Target, a RelE/StbE family mRNA interferase toxin (type II toxin-antitoxin system) from a Candidatus Levybacteria bacterium: MNQRRKDEFEIVLPSSGKGKRELELLHRRRKRQVEKALSKLRNNPTDYTVKGIEKINEHNLGEYTIRVSKGDRIYYDVDRKNKRVLLLRAGKHDLYRLL

Starting design, an 82-residue minibinder: SLREAVRRVFRELVGADPSDELLDAALELYRRSGNDEVYRAFREAVDRDTPGYSPAEKGKVFRALEIEVAAAGRIVDELYAQ

Predicted starting complex, target first:
């Protein structure tokens, strides 16, 4: 049993192939910045005082986005009941316009 | 079981039982996470099982079930462990 998880959110990777590939590519290119962003999400994924977190409410893209670098973002939904963050898409800020 | 978990979450959100097709699609998504055809089939099954729901409502049901399936796999720690 891992007792430290009761205070942190669990990060869950995209189940779509597109989202998973996007995130893997971004992680390879921006490893440290992605890991820093994920650390912020584990701590408090809906904290608007965290620089780079914005609520976007795009059902095809996610509820929230977090900035990884200039022009790169991760899009995600939050399940507060079970303390999980579902990562959905990753890449440029305007991904929702390509849907 | 994952099947029971998906059924439970669907009942909580929709107030009815999901089809066997939806439960089977959820199991396939668990087994083949990252497969776009399987992902699409799962999304379509949720759409069929939520007739009359708005796109926003269907999206909420879909995401709740998706996160339940993906969390069962616990794949994040494998890719981003530090």
């Amino acid at each position: 049993m891992n007792q430290r998880r009761k205070d942190e959110f669990e990060i869950v990777l995209p189940s779509s192939g597109k989202g998973k590939r996007e995130l893997e590519l971004l992680h390879r290119r921006r490893k440290r910045q992605v890991e820093k962003a994920l650390s912020k999400l584990r701590n408090n994924p809906t904290d608007y005082t965290v620089k780079g977190i914005e609520k976007i409410n795009e059902h095809n893209l996610g509820e929230y986005t977090i900035r990884v670098s200039k022009g790169d973002r991760i899009y995600y939904d939050v399940d507060r009941k079970n303390k999980r963050v579902l990562l959905l898409r990753a890449g440029k800020h305007d991904l929702y316009r390509l849907l | 079981s994952l099947r029971e978990a998906v059924r439970r979450v669907f009942r909580e959100l929709v107030g009815a039982d999901p089809s066997d097709e939806l439960l089977d699609a959820a199991l396939e998504l668990y087994r083949r996470s990252g497969n776009d055809e399987v992902y699409r089939a799962f999304r379509e099954a949720v759409d069929r099982d939520t007739p009359g729901y708005s796109p926003a409502e269907k999206g909420k049901v879909f995401r709740a079930l998706e996160i339940e399936v993906a969390a069962a796999g616990r794949i994040v720690d494998e890719l981003y462990a530090q």

The site on the target spans a strand and loop from Glu10 to Ser16, the helical surface that follows, the loop around His59, and a hairpin from Asp77 to Leu88. All structures and binding effects described here are computed, and no binder has been made or tested. Each mutant is built on and compared with the working design, the best so far.

## Mutant 1: positions 12 and 77

Replacing Glu12 with Arg and Asp77 with Ser makes predicted binding much weaker, with no reliable bound structure. Binder Glu12 forms a salt bridge with target Lys81, whereas binder Asp77 has no stable contact. Setting a positive charge against that lysine is the likelier cause.

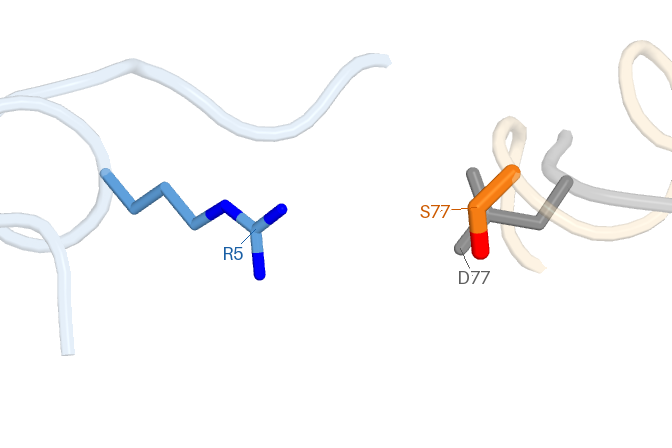
Asp77 to Ser near target Arg5, with the old side chain in gray, the new in orange and target residues in blue. These views use one predicted model apiece and draw its polar contacts as dashes; a bond that most other predictions lack is treated as absent in the text.

## Mutant 2: positions 35 and 68

With Asn35 to His and Glu68 to His, predicted binding is far weaker. Asn35 only grazes target Ser15 and Gly17, but Glu68 forms a salt bridge with target Arg84, which a mostly neutral histidine is unlikely to preserve. The mutant's placement is too uncertain to show new contacts.

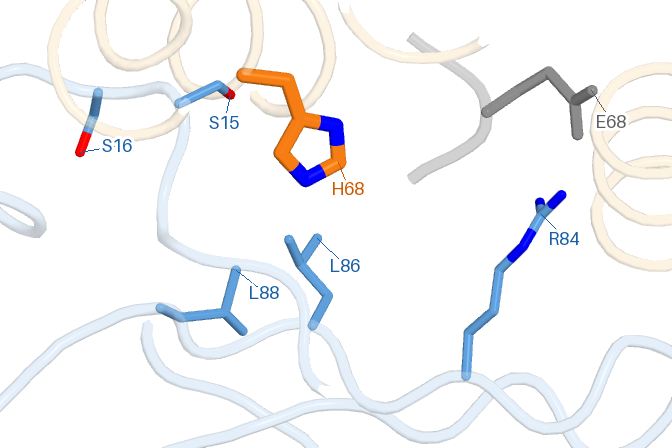
Glu68 to His, overlaid on the earlier pose, near target Arg84 and Leu86.

## Mutant 3: positions 59 and 67

Gly59 to Tyr and Ile67 to Met, both in helix 4, give stronger predicted binding. The glycine has no lasting contact, while the tyrosine packs against target His59 and hydrogen-bonds to its backbone. The longer, more flexible methionine keeps isoleucine's contacts with target Arg84 and Leu86 and also reaches target Asp79. Either may explain the gain, which comes despite Val76 leaving target Val12. Both enter the working design.

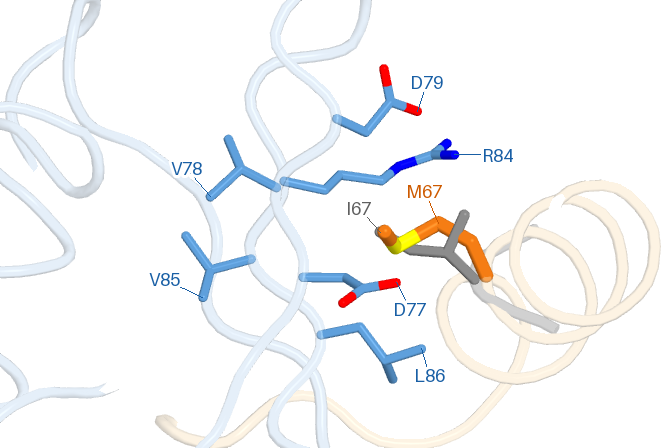
Ile67 to Met beside target Asp79, Arg84 and Leu86.

## Mutant 4: positions 35 and 76

After Asn35 to Phe and Val76 to Ala, predicted binding is much weaker and the complex is poorly defined. Asn35 is peripheral, but Val76 in helix 5 rests on target Ile11 and Leu13 and shares a backbone hydrogen bond with the former. Alanine probably covers too little of this nonpolar patch, although the bulky phenylalanine may also interfere.

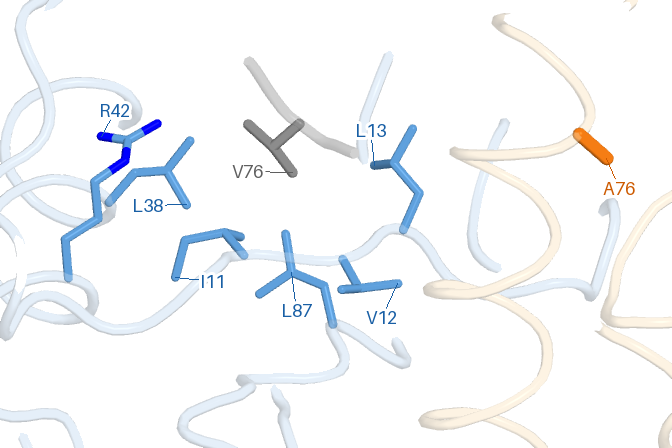
Val76 to Ala, overlaid on the earlier pose, near target Ile11, Leu13 and Leu38.

## Mutant 5: positions 39, 74 and 80

This mutant combines Tyr39 to Phe, Arg74 to Asn and Tyr80 to Leu, and its predicted binding is stronger. Phe39 lies on target Ser15 and Ser16 as the tyrosine does, so the hydroxyl appears dispensable. Asn74 gives up arginine's faint contact with target Val12 and Leu13.

Leu80 keeps target Leu38 but releases target His27, which neighbouring Leu79 takes up through packing and a hydrogen bond from its backbone. Val76 gains target Glu10, while Met67 loses target Asp79. Helix 5 may simply sit better, but no single replacement can be credited. All three are carried forward.

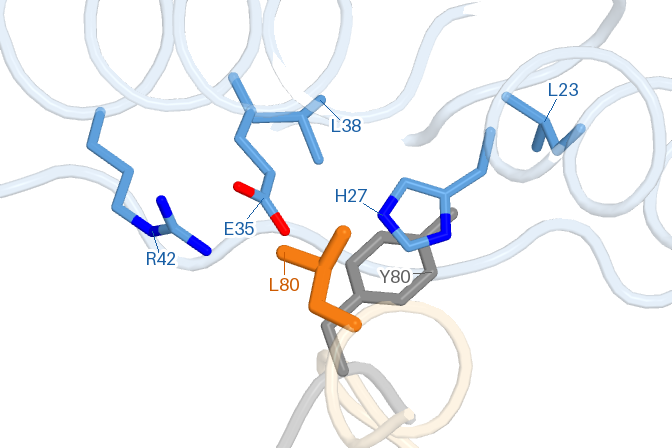
Tyr80 to Leu near target His27 and Leu38.

## Mutant 6: positions 58 and 78

Lys58 to Arg with Glu78 to Ala leaves predicted binding essentially unchanged. Neither basic residue at 58 engages the target, and alanine removes only a glancing contact with target Leu13. Both positions seem marginal to the interface, and neither replacement is kept.

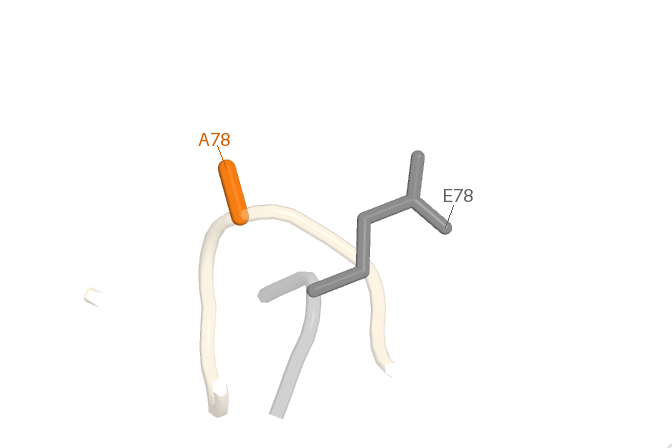
Glu78 to Ala, with no target residue close enough to draw.

## Mutant 7: positions 29 and 66

Changing Leu29 to Tyr and Glu66 to Asp yields far weaker predicted binding, without a dependable pose. Both original residues pack against target Ser15, and Glu66 also hydrogen-bonds to its backbone and lies against target Leu86. Aspartate keeps the charge but is one carbon shorter and may not reach, while tyrosine may crowd the same loop.

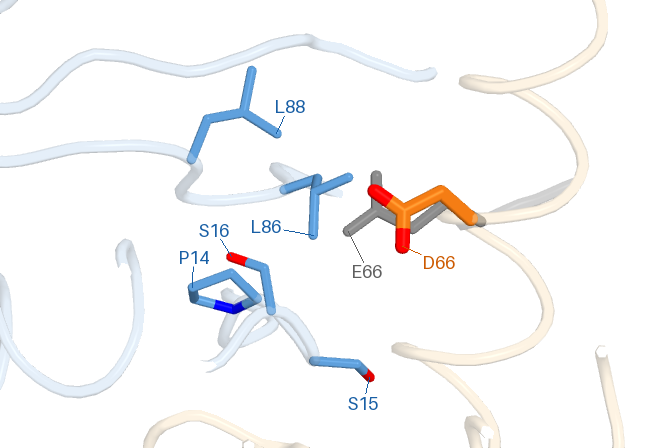
Glu66 to Asp near target Ser15 and Leu86.

## Mutant 8: positions 66 and 68

When Glu66 to Asp is paired with Glu68 to Asn, predicted binding is again much weaker and no clear pose emerges. Leu29 is intact here, which adds to the suspicion of Asp66 without isolating it. Neutral Asn68 would avoid the like charge of nearby target Asp79, but cannot keep the salt bridge with target Arg84.

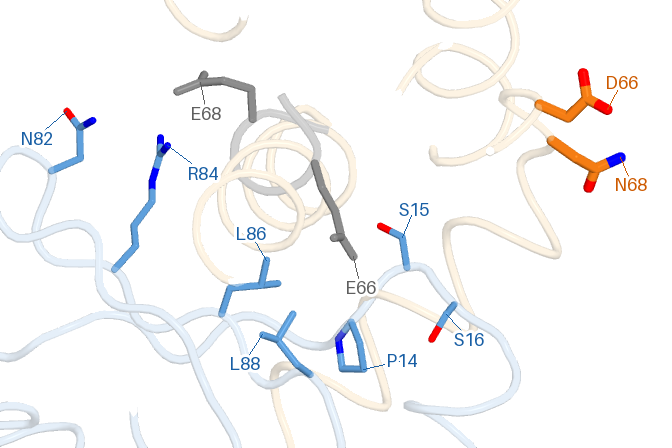
Glu66 to Asp and Glu68 to Asn, overlaid on the earlier pose, near target Ser15, Arg84 and Leu86.

## Mutant 9: positions 36 and 82

For Asp36 to Glu and Gln82 to Leu, predicted binding is about the same. Glu36 reproduces aspartate's hydrogen bonds to the backbone of target Gly17 and Lys18, suggesting that either acid can cap the start of that helix. Leu82 loses the hydrogen bond from the Gln82 backbone to target Lys31. Met67 gains target Asp77 and Asp79, while Tyr59 and Val76 each give up a contact. The working design is unchanged.

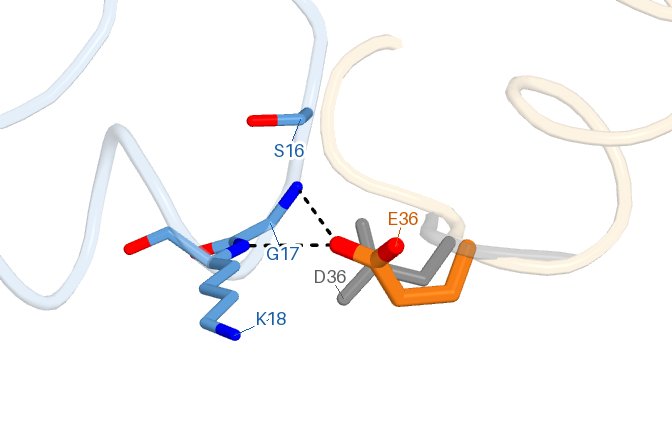
Asp36 to Glu beside target Ser16, Gly17 and Lys18.

## Mutant 10: positions 73 and 75

With Gly73 to Asn and Ile75 to Gly, predicted binding is stronger. Position 73 has no stable contact before or after, and position 75 only brushes target Leu13 in both forms. Val76 gains packing on target Leu13 and loses target Glu10, and Leu79 leaves target His27. These contacts do not clearly explain the gain, though moving the glycine may reshape the turn between helices 4 and 5. Both replacements join the working design.

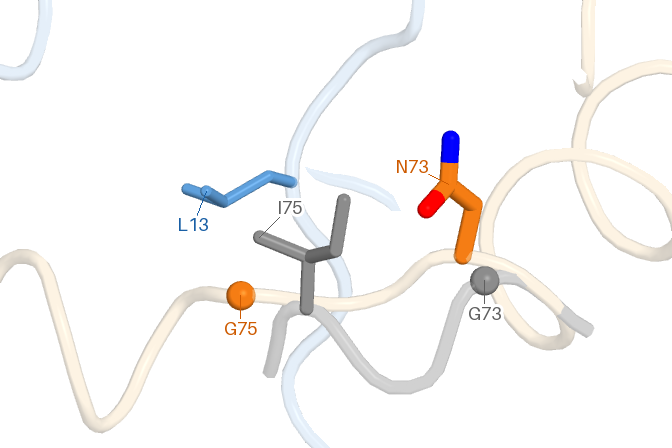
Ile75 to Gly and Gly73 to Asn near target Leu13.

## Mutant 11: positions 63, 68 and 70

Arg63 to Tyr, Glu68 to Ala and Ala70 to Phe together make predicted binding far weaker, and the binder cannot be placed with confidence. Arg63 packs against target Leu88, Glu68 pairs with target Arg84, and Ala70 lightly touches target Val12, Leu13, Ser15 and Leu86. The salt bridge cannot survive, and either new ring could obstruct the seating of helix 4.

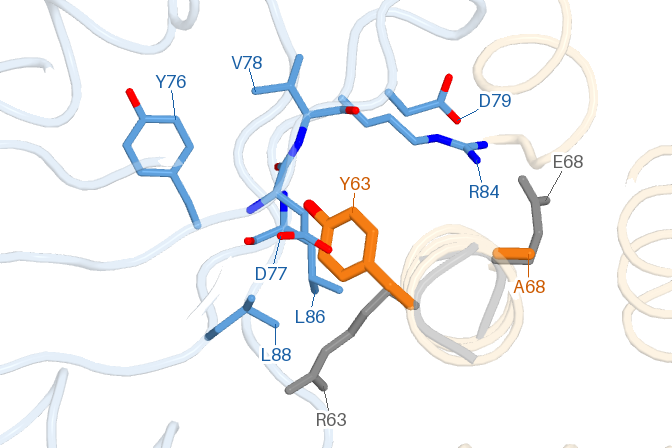
Arg63 to Tyr and Glu68 to Ala, overlaid on the earlier pose, near target Asp77, Arg84 and Leu88.

## Mutant 12: positions 34 and 79

Replacing Gly34 with Thr and Leu79 with Gly gives much weaker predicted binding. The Gly34 backbone hydrogen-bonds to that of target Ser15 and Gly17. Threonine keeps only the bond to the serine and packs on target Gly17 and Lys20. Nearby, Ser33 loses its hydrogen bond to target Lys20 and Asp36 its bond to target Lys18, suggesting that a branched side chain disturbs this close fit.

Gly79 also forfeits leucine's packing on target Leu13 and Glu24. Leu80 picks up target Leu13, apparently without making up the loss.

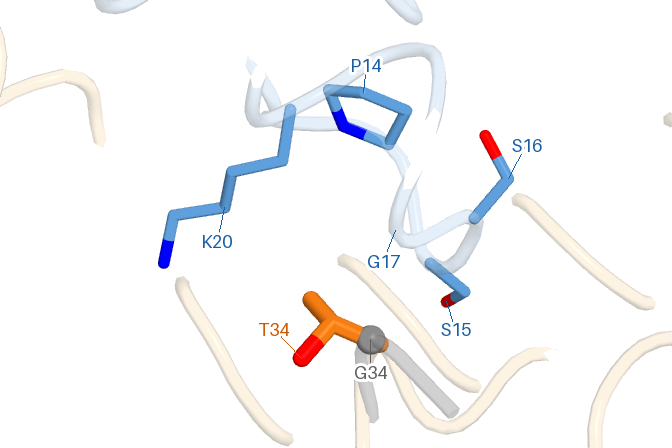
Gly34 to Thr beside target Ser15, Gly17 and Lys20.

## Mutant 13: positions 60 and 82

After Lys60 to Val and Gln82 to Asp, predicted binding is far weaker, with no trustworthy pose. The contacts offer little explanation, since Lys60 has no stable partner and Gln82 only skims target Glu24, His27 and Lys31. Aspartate might be repelled by that glutamate, or valine might destabilize helix 4.

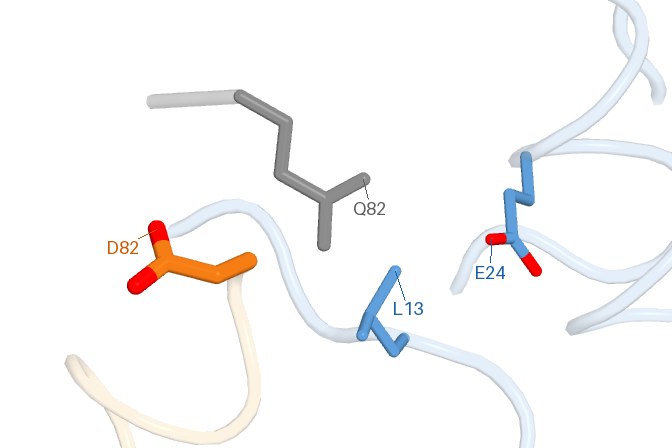
Gln82 to Asp, overlaid on the earlier pose, near target Leu13 and Glu24.

## Mutant 14: positions 36, 39 and 67

This mutant carries Asp36 to Glu, Phe39 to Ile and Met67 to Val, and predicted binding is much weaker. Its pose is uncertain. Glu36 is tolerated in mutant 9, so suspicion falls on the other two. Isoleucine lacks the flat ring that covers target Ser15 and Ser16, and valine is probably too short to match methionine's reach across target Asp79, Arg84, Val85 and Leu86.

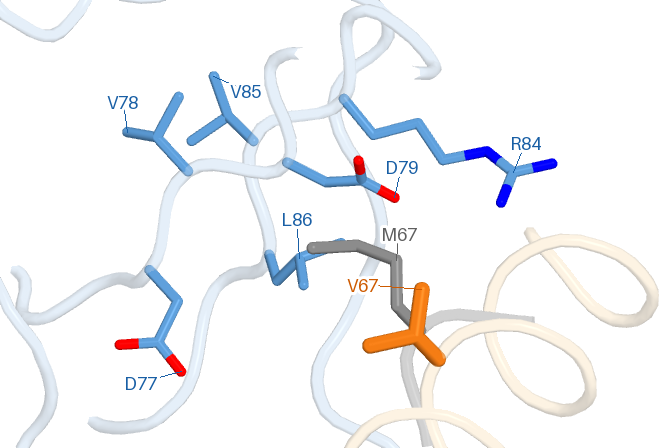
Met67 to Val near target Asp79, Arg84, Val85 and Leu86.

## Mutant 15: positions 67 and 74

Met67 to Phe with Asn74 to Arg makes predicted binding weaker. Phenylalanine retains methionine's partners and adds target Asp77 and Val78, so broader contact does not guarantee a gain. In the working design, Asn74 now hydrogen-bonds to the backbone of target Ile11 and Leu13 and packs on target Val12, whereas arginine holds no stable contact. That loss is a plausible cause, though the rigid ring may also fit less well.

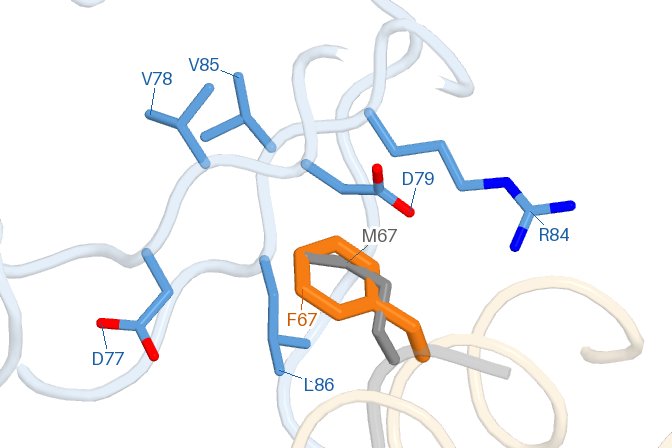
Met67 to Phe against target Asp77 to Asp79 and Arg84 to Leu86.

## Mutant 16: positions 68 and 75

With Glu68 to Tyr and Gly75 to Tyr, predicted binding is weaker. Tyr68 trades the salt bridge with target Arg84 for a faint touch, and Tyr75 grazes target Leu13 just as glycine does. The Glu12 salt bridge to target Lys81 and the Ser33 hydrogen bond to target Lys20 also disappear. These polar losses seem to outweigh new packing of Leu79 on target His27 and Leu80 on target Glu35.

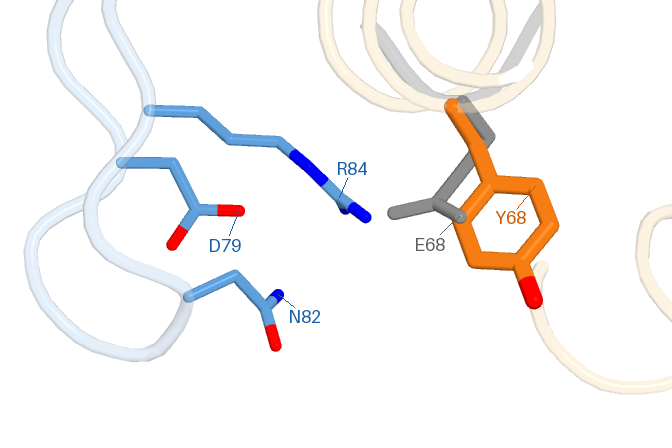
Glu68 to Tyr near target Asp79, Asn82 and Arg84.

## Mutant 17: positions 39 and 70

For Phe39 to Pro and Ala70 to Glu, predicted binding is far weaker. Proline retains only slight contact with target Ser15, where the ring covers both Ser15 and Ser16. It may also distort helix 3, in which Asp36 stops packing on target Gly17. Glu70 presses against target Pro14 and Ser15, bringing a charge into largely nonpolar surroundings. An added hydrogen bond from Glu66 to target Ser15 does not appear to compensate.

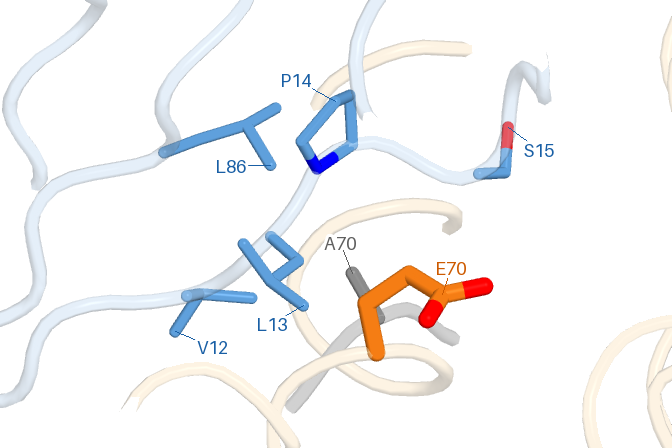
Ala70 to Glu near target Val12 to Ser15 and Leu86.

## Mutant 18: positions 66 and 77

Changing Glu66 to Gly and Asp77 to Ala leaves predicted binding much weaker, with no well-defined complex. Glycine removes the side chain that spans target Ser15 and Leu86, and may loosen helix 4. Binder Asp77 has no stable contact, making position 66 the likelier cause, although the other mutant that replaces Asp77 also fares very poorly.

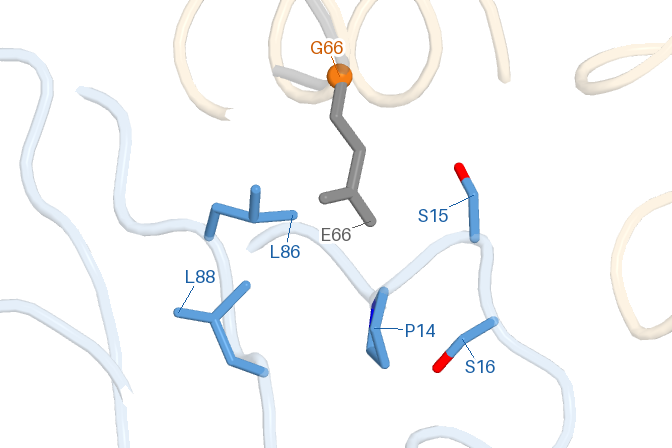
Glu66 to Gly, overlaid on the earlier pose, near target Ser15 and Leu86.

## Final design and target preferences

The best design is mutant 10, which also inherits the replacements of mutants 3 and 5: SLREAVRRVFRELVGADPSDELLDAALELYRRSGNDEVFRAFREAVDRDTPGYSPAEKYKVFRALEMEVAAANNGVDELLAQ

Its predicted binding is much stronger than that of the starting design, and its interface is modelled with confidence.

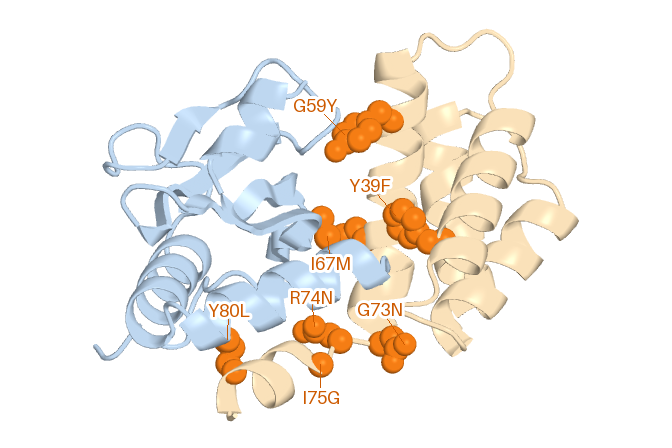
The final complex, with the target in pale blue, the binder in pale orange and side chains that differ from the start as orange spheres.

Because every mutant combines replacements, preferences at single positions remain inferences. Around the target's Ser15 loop, the predictions favor a close fit from binder Leu29, Gly34, an acid at 36, an aromatic ring at 39 and the full length of Glu66. Along the target's hairpin, they favor flexible Met67 and Glu12 and Glu68 opposite target Lys81 and Arg84, with Tyr59 and Arg63 extending the interface to target His59 and Leu88.

Along target Ile11 to Leu13 and the adjoining helix, they favor Asn74 for backbone hydrogen bonding, the nonpolar Val76, Leu79 and Leu80 for packing, and the Asn73 and Gly75 pair at the turn. The changes to avoid, by these predictions, are removing or reversing the charge at 12 or 68, shortening Glu66, trimming the side chains at 39, 67, 76 or 79, and adding bulk at Gly34 or Ala70.